The target is small ribosomal subunit protein uS9 from Pirellulaceae: MVAVKKDKINGDALGTGRRKSSVARVRVRAGSGKIVVNSKPMGEYFVNAQDQASIKQTLDAVGLNEQVDVLVRVSGGGMTGQSGAVRMGLARALVSYDESLHEPLRDGSYLTRDSRMKERKKPGLRGARRGVQFSKR

The starting binder is a 118-residue nanobody: QVQLVESGGGLVQAGGSLRLSCAASGSISRIFRMGWYRQAPGKERELVAAILIRSGSTYYADSVKGRFTISRDNAKNTVYLQMNSLKPEDTAVYYCAALLYGERGYYWGQGTQVTVSS

Backbone model:
């Protein structure tokens, strides 16, 4: 079952992700863009810029940056495994949040455990904010 | 390729209303999200409202909740922003924006000026 949609109290959308020995339990709710991992701001928990970008790109793919808050409990493995687990868990939580997000998240390979997501190598590049002429190749 | 054309901006007294329209053309079948952003002089562009095309789910900035309503005409690939109870703080250029699945980055319209006088 992909869409365990809500918890009983706040209606948070829920998702679980795994990568190697890492497991992430992710909650998504309407909000202002806070991302909290194991009770710390995401930038304090994940110090590597690529790990931070990987998580933020999941929200960018569906335009929900600064429109939702994300709460994460993650354990096991190293930081790269944990950030991968969080990315997948977040994508699954976003599908629980709104099922119409399934296609954009699938197209970006956010819903698979496959390593294909690493082929991009361009986290946080311009163009995501500029409009249509960027990257038309 | 998507083109977005806004209309409906103008000058209005505080407490008044305006309705913005954004018509989309081109490769519109791949649009999954449309919305309105605004930019006041010296400020960063900020979200006002957005709608997910398939589900109809809507999102609003806190500053406009209860006053602004985004809606969509399925047949015309047009989104509207009904702006009620306008305040001088709502003065900005309003931009229509769209996201297409399989692409990164927003498509933007040219913007329409909204000015709210006190």
């Amino acid at each position: 079952m992909v869409a365990v949609k809500k918890d009983k109290i706040n209606g948070d959308a829920l998702g679980t992700g795994r990568r190697k020995s890492s497991v992430a339990r992710v909650r998504v709710r309407a909000g202002s863009g806070k991302i909290v991992v194991n009770s710390k701001p995401m930038g304090e928990y994940f110090v590597n810029a690529q790990d931070q970008a990987s998580i933020k790109q999941t929200l960018d793919a569906v335009g929900l940056n600064e429109q939702v808050d994300v709460l994460v409990r993650v354990s096991g493995g190293g930081m790269t495994g944990q950030s991968g687990a969080v990315r997948m868990g977040l994508a699954r939580a976003l599908v629980s949040y709104d099922e119409s997000l399934h296609e954009p998240l699938r197209d970006g390979s956010y819903l698979t455990r496959d390593s294909r997501m690493k082929e991009r190598k361009k986290p946080g590049l311009r163009g995501a904010r500029r409009g249509v002429q960027f990257s038309k190749r | 390729q998507v083109q977005l054309v806004e209309s409906g901006g103008g000058l209005v007294q505080a407490g008044g209303s305006l309705r913005l329209s954004c018509a989309a053309s081109g490769s519109i079948s791949r649009i999954f999200r449309m919305g309105w952003y605004r930019q006041a002089p010296g400020k960063e562009r900020e979200l006002v409202a957005a709608i997910l095309i398939r589900s109809g789910s809507t999102y609003y900035a806190d500053s406009v909740k209860g006053r602004f309503t985004i809606s969509r005409d399925n047949a015309k690939n047009t989104v509207y922003l009904q702006m009620n109870s306008l305040k001088p703080e709502d003065t900005a250029v309003y931009y229509c924006a769209a996201l297409l699945y399989g692409e990164r980055g927003y498509y933007w319209g040219q913007g329409t000026q909204v000015t709210v006088s006190s």

The site centres on two stretches of the target, D60 to Q67 and Y97 to D107, where nonpolar V62, L101 and P104 lie among acidic residues. Numbering is sequential along each chain, not by an antibody scheme. Every structure and outcome here is computed, and none has been tested experimentally.

## Variant 1: R33G, S55K

In the starting design, our first baseline, CDR1 residue R33 hydrogen-bonds to the backbone of target G63, and CDR2 residue S55 to target S100. Predicted affinity after R33G and S55K is sharply reduced. The variant has no reliable placement on the target, and either lost bond could be responsible.

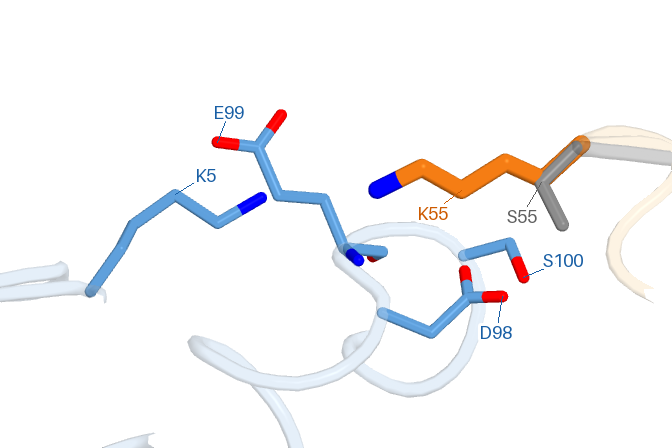
S55K overlaid on the baseline pose near target D98, E99 and S100, with the old side chain gray, the new one orange and target residues blue. Dashes in these pictures mark polar contacts in a single prediction; the text follows the consensus of the predictions, so the two can differ.

## Variant 2: L52Q, S55Y, G105S

L52 in CDR2 rests against target D98 and L101, S55 bonds to target S100, and G105 in CDR3 has no lasting contact. If L52Q, S55Y and G105S are introduced, the prediction is severe impairment. No clear binding mode emerges. Making position 52 polar may spoil its packing, though the other mutations could matter as much.

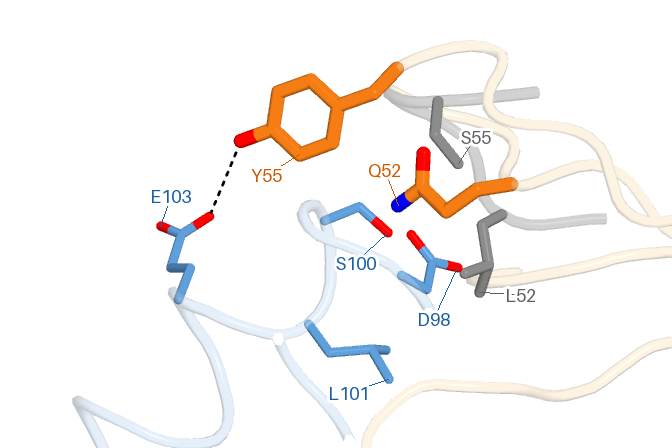
L52Q and S55Y beside target D98, S100, L101 and E103.

## Variant 3: S55Y, S57Y

These CDR2 serines hydrogen-bond to target S100 and D98, respectively. Turning both into tyrosine is a large predicted regression from the baseline. The modelled complex is uncertain, but the rings are plausibly too bulky to put their hydroxyls where the serines do.

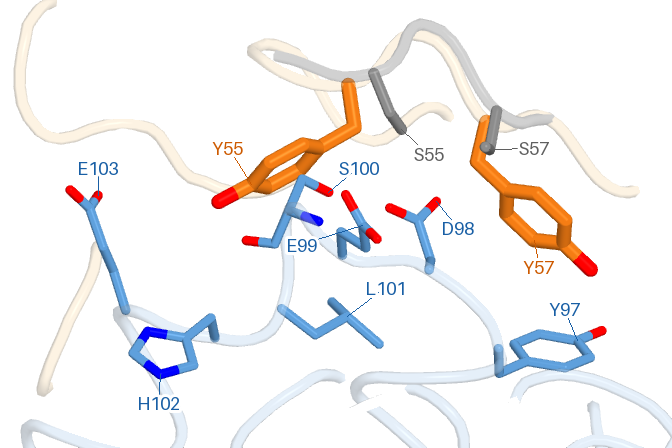
S55Y and S57Y superimposed on the baseline pose, along target Y97 to E103.

## Variant 4: S57N, Y101R

S57 bonds to target D98, while Y101 in CDR3 leans on target P104. With S57N and Y101R, predicted binding improves greatly, and this becomes the baseline.

N57 keeps the bond to D98. Binder R101 still covers P104 and adds salt bridges to target E103 and D107. The nanobody also shifts, bringing its F32 against target L101. Arginine seems well suited here, with an aliphatic stem for the proline and a charged tip for the acids, but its effect cannot be separated from that of N57.

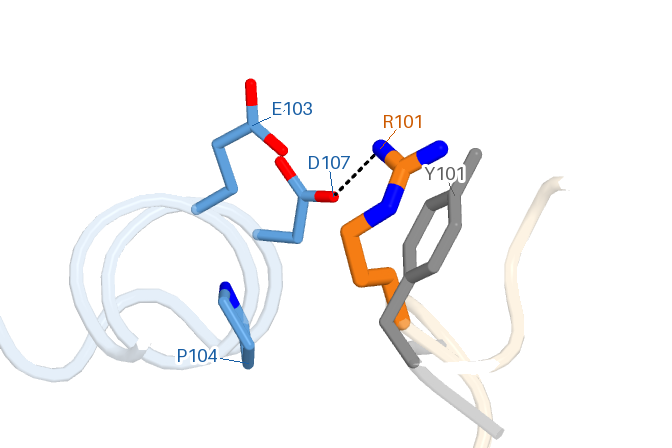
Y101R with target E103, P104 and D107.

## Variant 5: R33N, E103R

R33 lies against target G63 and bonds to its backbone; the binder's own E103, in CDR3, has no regular partner. R33N with E103R is predicted to make the binder superior to the baseline, and both are carried forward.

The pose shifts again, and N33 bonds to the backbone of target V62. Binder R103 makes no steady contact either. The shorter residue at 33 may seat the loop better, or the charge reversal may suit the acidic surface from a distance.

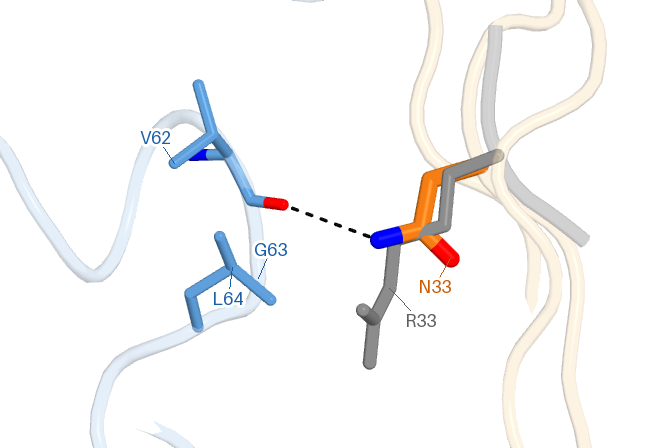
R33N next to target V62, G63 and L64.

## Variant 6: R54K, L99W

R54 in CDR2 forms a salt bridge with target E103, and L99 in CDR3 sits on target V62. All told, the R54K, L99W variant is predicted to bind far more weakly. K54 touches target S100 in place of the bridge, and W99 lies on target G63 instead of V62. Perhaps the large indole cannot settle properly in these surroundings.

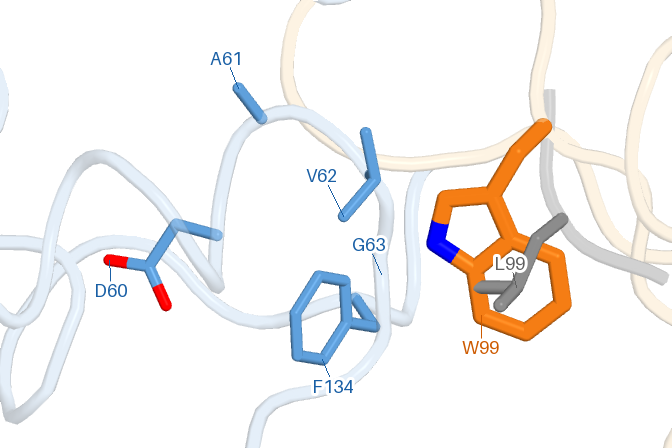
L99W with target D60 to G63 and F134.

## Variant 7: F32Q, R101E

F32 in CDR1 nestles among target V62, L101 and P104, while binder R101 contacts target E103 and P104 and pairs with D107. Computed affinity after F32Q and R101E falls steeply. No dependable pose remains. Both mutations look unfavorable, since one puts an amide on a nonpolar patch and the other sets an acid among acids.

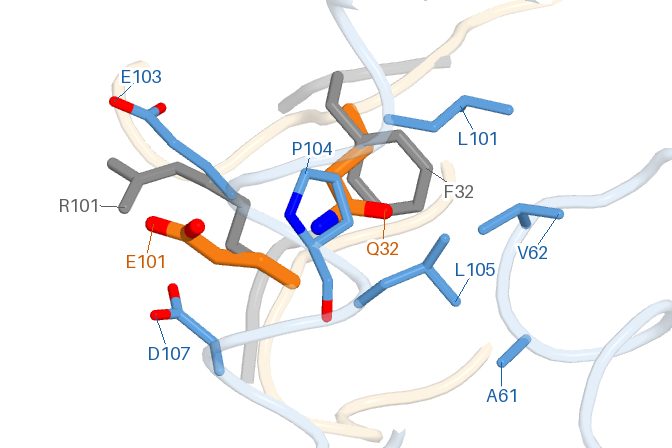
F32Q and R101E laid onto the baseline pose, facing target V62, L101, E103, P104 and D107.

## Variant 8: R54K, L99W, G105D

R54 pairs with target E103, L99 touches target V62, and G105 has no steady partner. With R54K, L99W and G105D introduced, the computed verdict is a large impairment. Unlike variant 6, this one cannot be placed with confidence, which hints that the aspartate adds trouble through its charge or by restricting the loop.

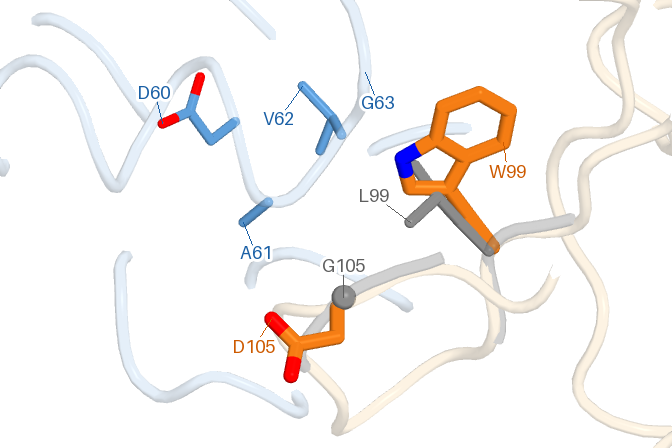
L99W and G105D overlaid on the baseline pose near target D60 to G63.

## Variant 9: S29D, L99W, G105D

Of the residues replaced, only L99 holds a contact, with target V62; S29 in CDR1 and G105 have none that persists. The combination registers as a major predicted step back from the baseline. Its pose is unresolved, so contacts offer no explanation, though added negative charge may be unwelcome at this acidic site.

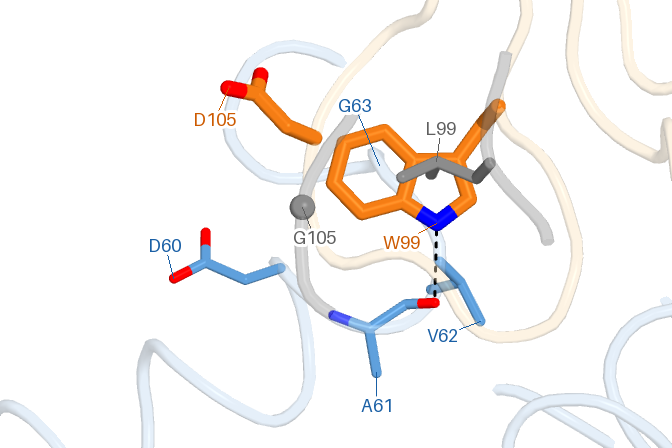
L99W and G105D with target D60, A61, V62 and G63.

## Variant 10: F32E, L52V, Y106N

F32 covers the target's nonpolar patch, L52 meets target D98 and L101, and Y106 in CDR3 only grazes target G63. Modelled binding with F32E, L52V and Y106N worsens greatly. There is no trustworthy complex to inspect. Burying a carboxylate at 32 is an obvious suspect, although nothing isolates it.

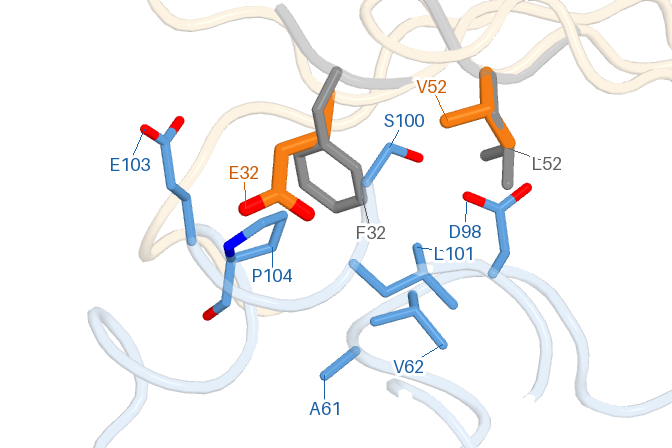
F32E and L52V set on the baseline pose, with target V62, D98, L101 and P104.

## Variant 11: R54S, Y59F

R54 bridges to target E103, and Y59 in CDR2 lies across target L64, Q67 and Y97. R54S with Y59F is expected to leave binding about on par with the baseline, so neither is kept. F59 preserves the ring's contacts, while S54 just brushes target S100. Unless the effects cancel, neither the salt bridge nor the tyrosine hydroxyl seems to contribute much.

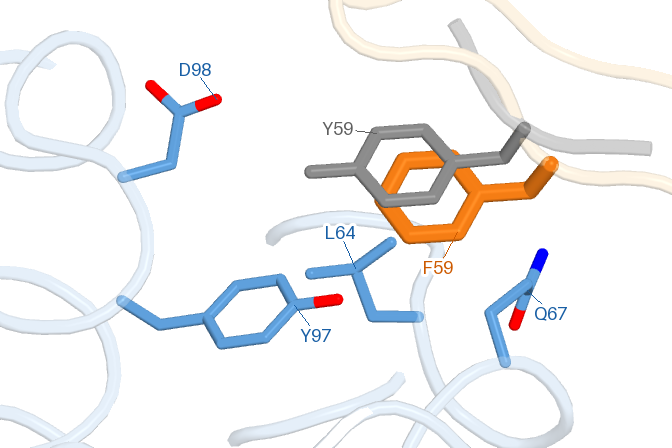
Y59F among target L64, Q67, Y97 and D98.

## Variant 12: R54K, L99W, Y106A

The baseline has R54 paired with target E103, L99 on target V62 and Y106 skimming target G63. Overall, the R54K, L99W, Y106A variant is predicted to bind more strongly, and it becomes the baseline.

W99 now covers target V62 and G63 and hydrogen-bonds to the backbone of D60. K54 touches target S100, and A106 has no stable contact. Framework L47 gains packing and a backbone hydrogen bond with target E66, while Y59 leaves target L64 and Y97.

Only Y106A separates this from variant 6, so it is what turns a large loss into a gain. The likely reason is that removing the tyrosine ring gives the tryptophan room to seat. A residue that scarcely meets the target can thus decide whether another mutation pays off.

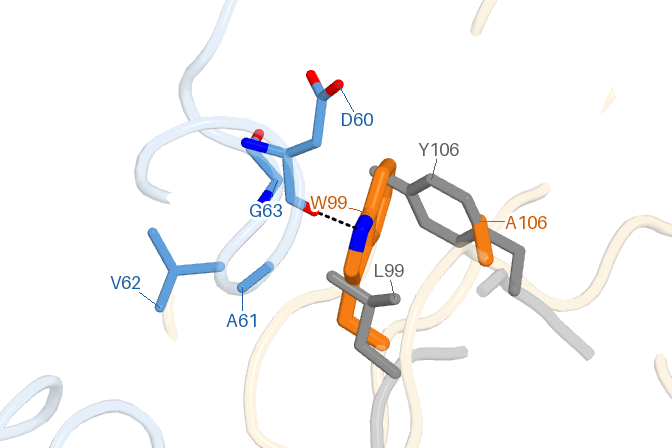
L99W and Y106A beside target D60 to G63.

## Variant 13: F32G, S55M

F32 still contacts target V62, L101 and P104, and S55 now bonds to target D98. Predicted affinity after F32G and S55M is much lower. No convincing pose is found. Glycine presumably leaves the nonpolar patch uncovered, and methionine cannot replace serine's bond to the carboxylate.

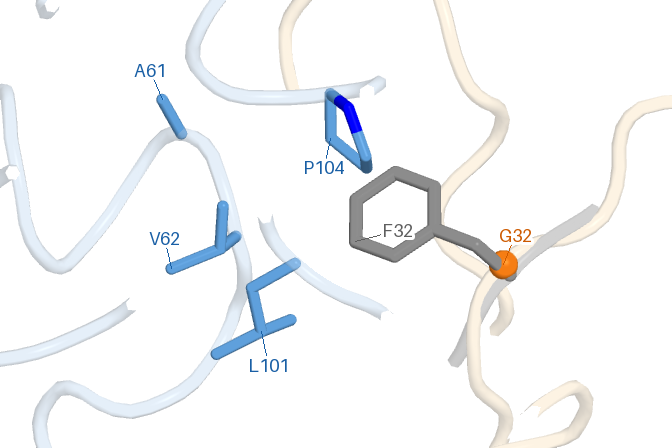
F32G superimposed on the baseline pose, with target A61, V62, L101 and P104.

## Variant 14: N33K, W99L

N33 bonds to the backbone of target V62, and W99 engages target D60, V62 and G63. If N33K and W99L are made, binding is predicted to suffer badly. K33 reaches the backbone of target V62 and G63, but L99 keeps only the V62 contact, and L47 loses its bond to target E66. Losing the indole may well outweigh anything lysine adds, or the lysine may itself be a liability.

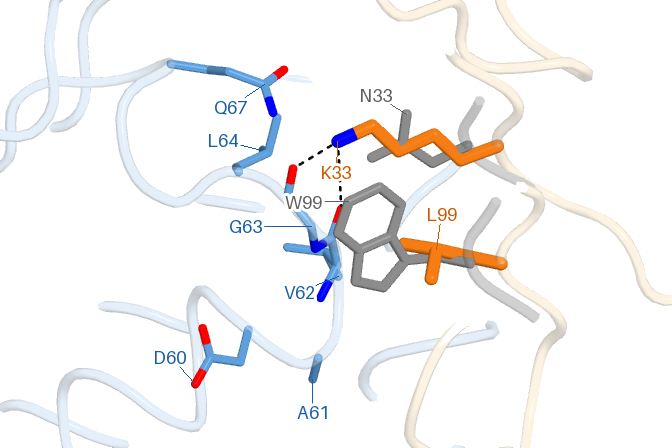
N33K and W99L with target D60 to L64 and Q67.

## Variant 15: N33Y, Y59W

N33 holds the backbone of target V62, and Y59 rests on target Q67. Predicted binding with N33Y and Y59W deteriorates sharply. The binder's position becomes uncertain. Both side chains grow, so crowding at either spot is a reasonable guess.

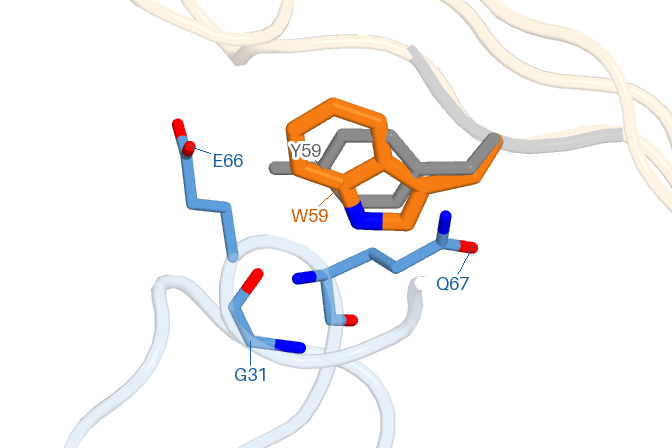
Y59W laid onto the baseline pose near target G31, E66 and Q67.

## Variant 16: N33R, W99L

N33 and W99 bond to the target backbone at V62 and D60, respectively. Restoring the starting residues through N33R and W99L makes the binder, by prediction, far inferior to the baseline.

R33 returns to target G63 and L99 touches only V62. Binder L47 loses target E66, and Y59 trades target Q67 for L64. A new salt bridge from binder R30 to target D107 and a bond from S55 to target S100 evidently do not compensate. The similar result in variant 14 points toward W99L, although position 33 changes in both.

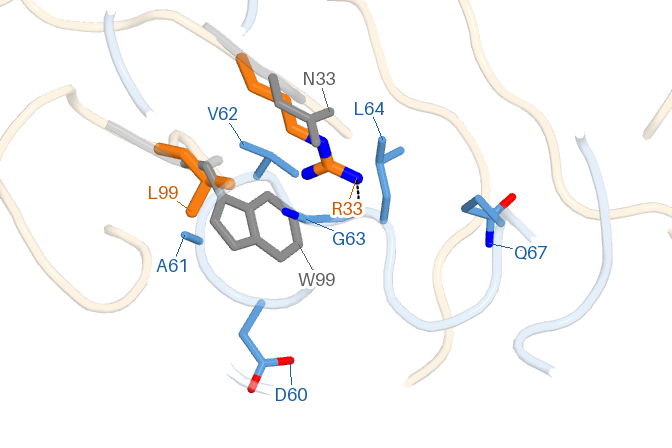
N33R and W99L alongside target D60 to L64 and Q67.

## The resulting design

The best design is variant 12, which carries R33N, R54K, S57N, L99W, Y101R, E103R and Y106A. Its interface is modelled with confidence, and it is predicted to bind far better than the starting nanobody.

Its sequence is: QVQLVESGGGLVQAGGSLRLSCAASGSISRIFNMGWYRQAPGKERELVAAILIKSGNTYYADSVKGRFTISRDNAKNTVYLQMNSLKPEDTAVYYCAAWLRGRRGAYWGQGTQVTVSS

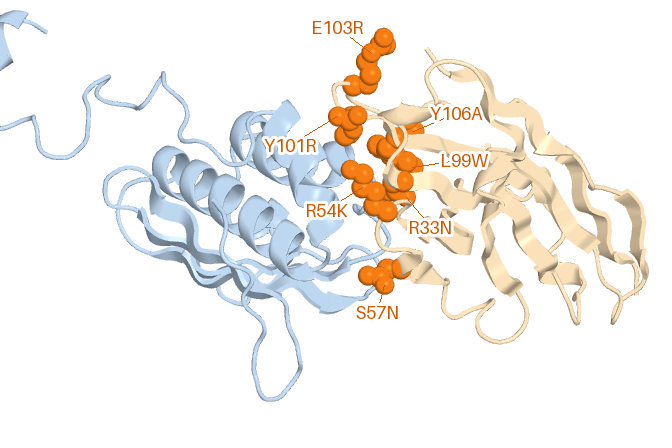
The whole final complex, with the target pale blue, the binder pale orange and side chains that differ from the start as orange spheres.

The predictions favor a nonpolar core, with binder F32 on target V62, L101 and P104, and L52 on target D98 and L101. Along the target backbone from D60 to G63, they favor a compact amide at binder position 33 and tryptophan at 99, the latter only when accompanied by alanine at 106. Small polar residues at 55 and 57 suit target D98, and arginine at 101 suits target E103 and D107. Binder L47 and Y59 extend the interface over target E66 and Q67, and binder R104 bonds to target Q57 and Y110. Position 54 appears tolerant, as does the loss of the hydroxyl at 59.

The warnings come from combined mutations and are therefore tentative. The predictions argue against removing the ring at 32, putting bulky residues at 55 or 57, introducing acids at 101 or 105, and placing tryptophan at 99 while tyrosine remains at 106.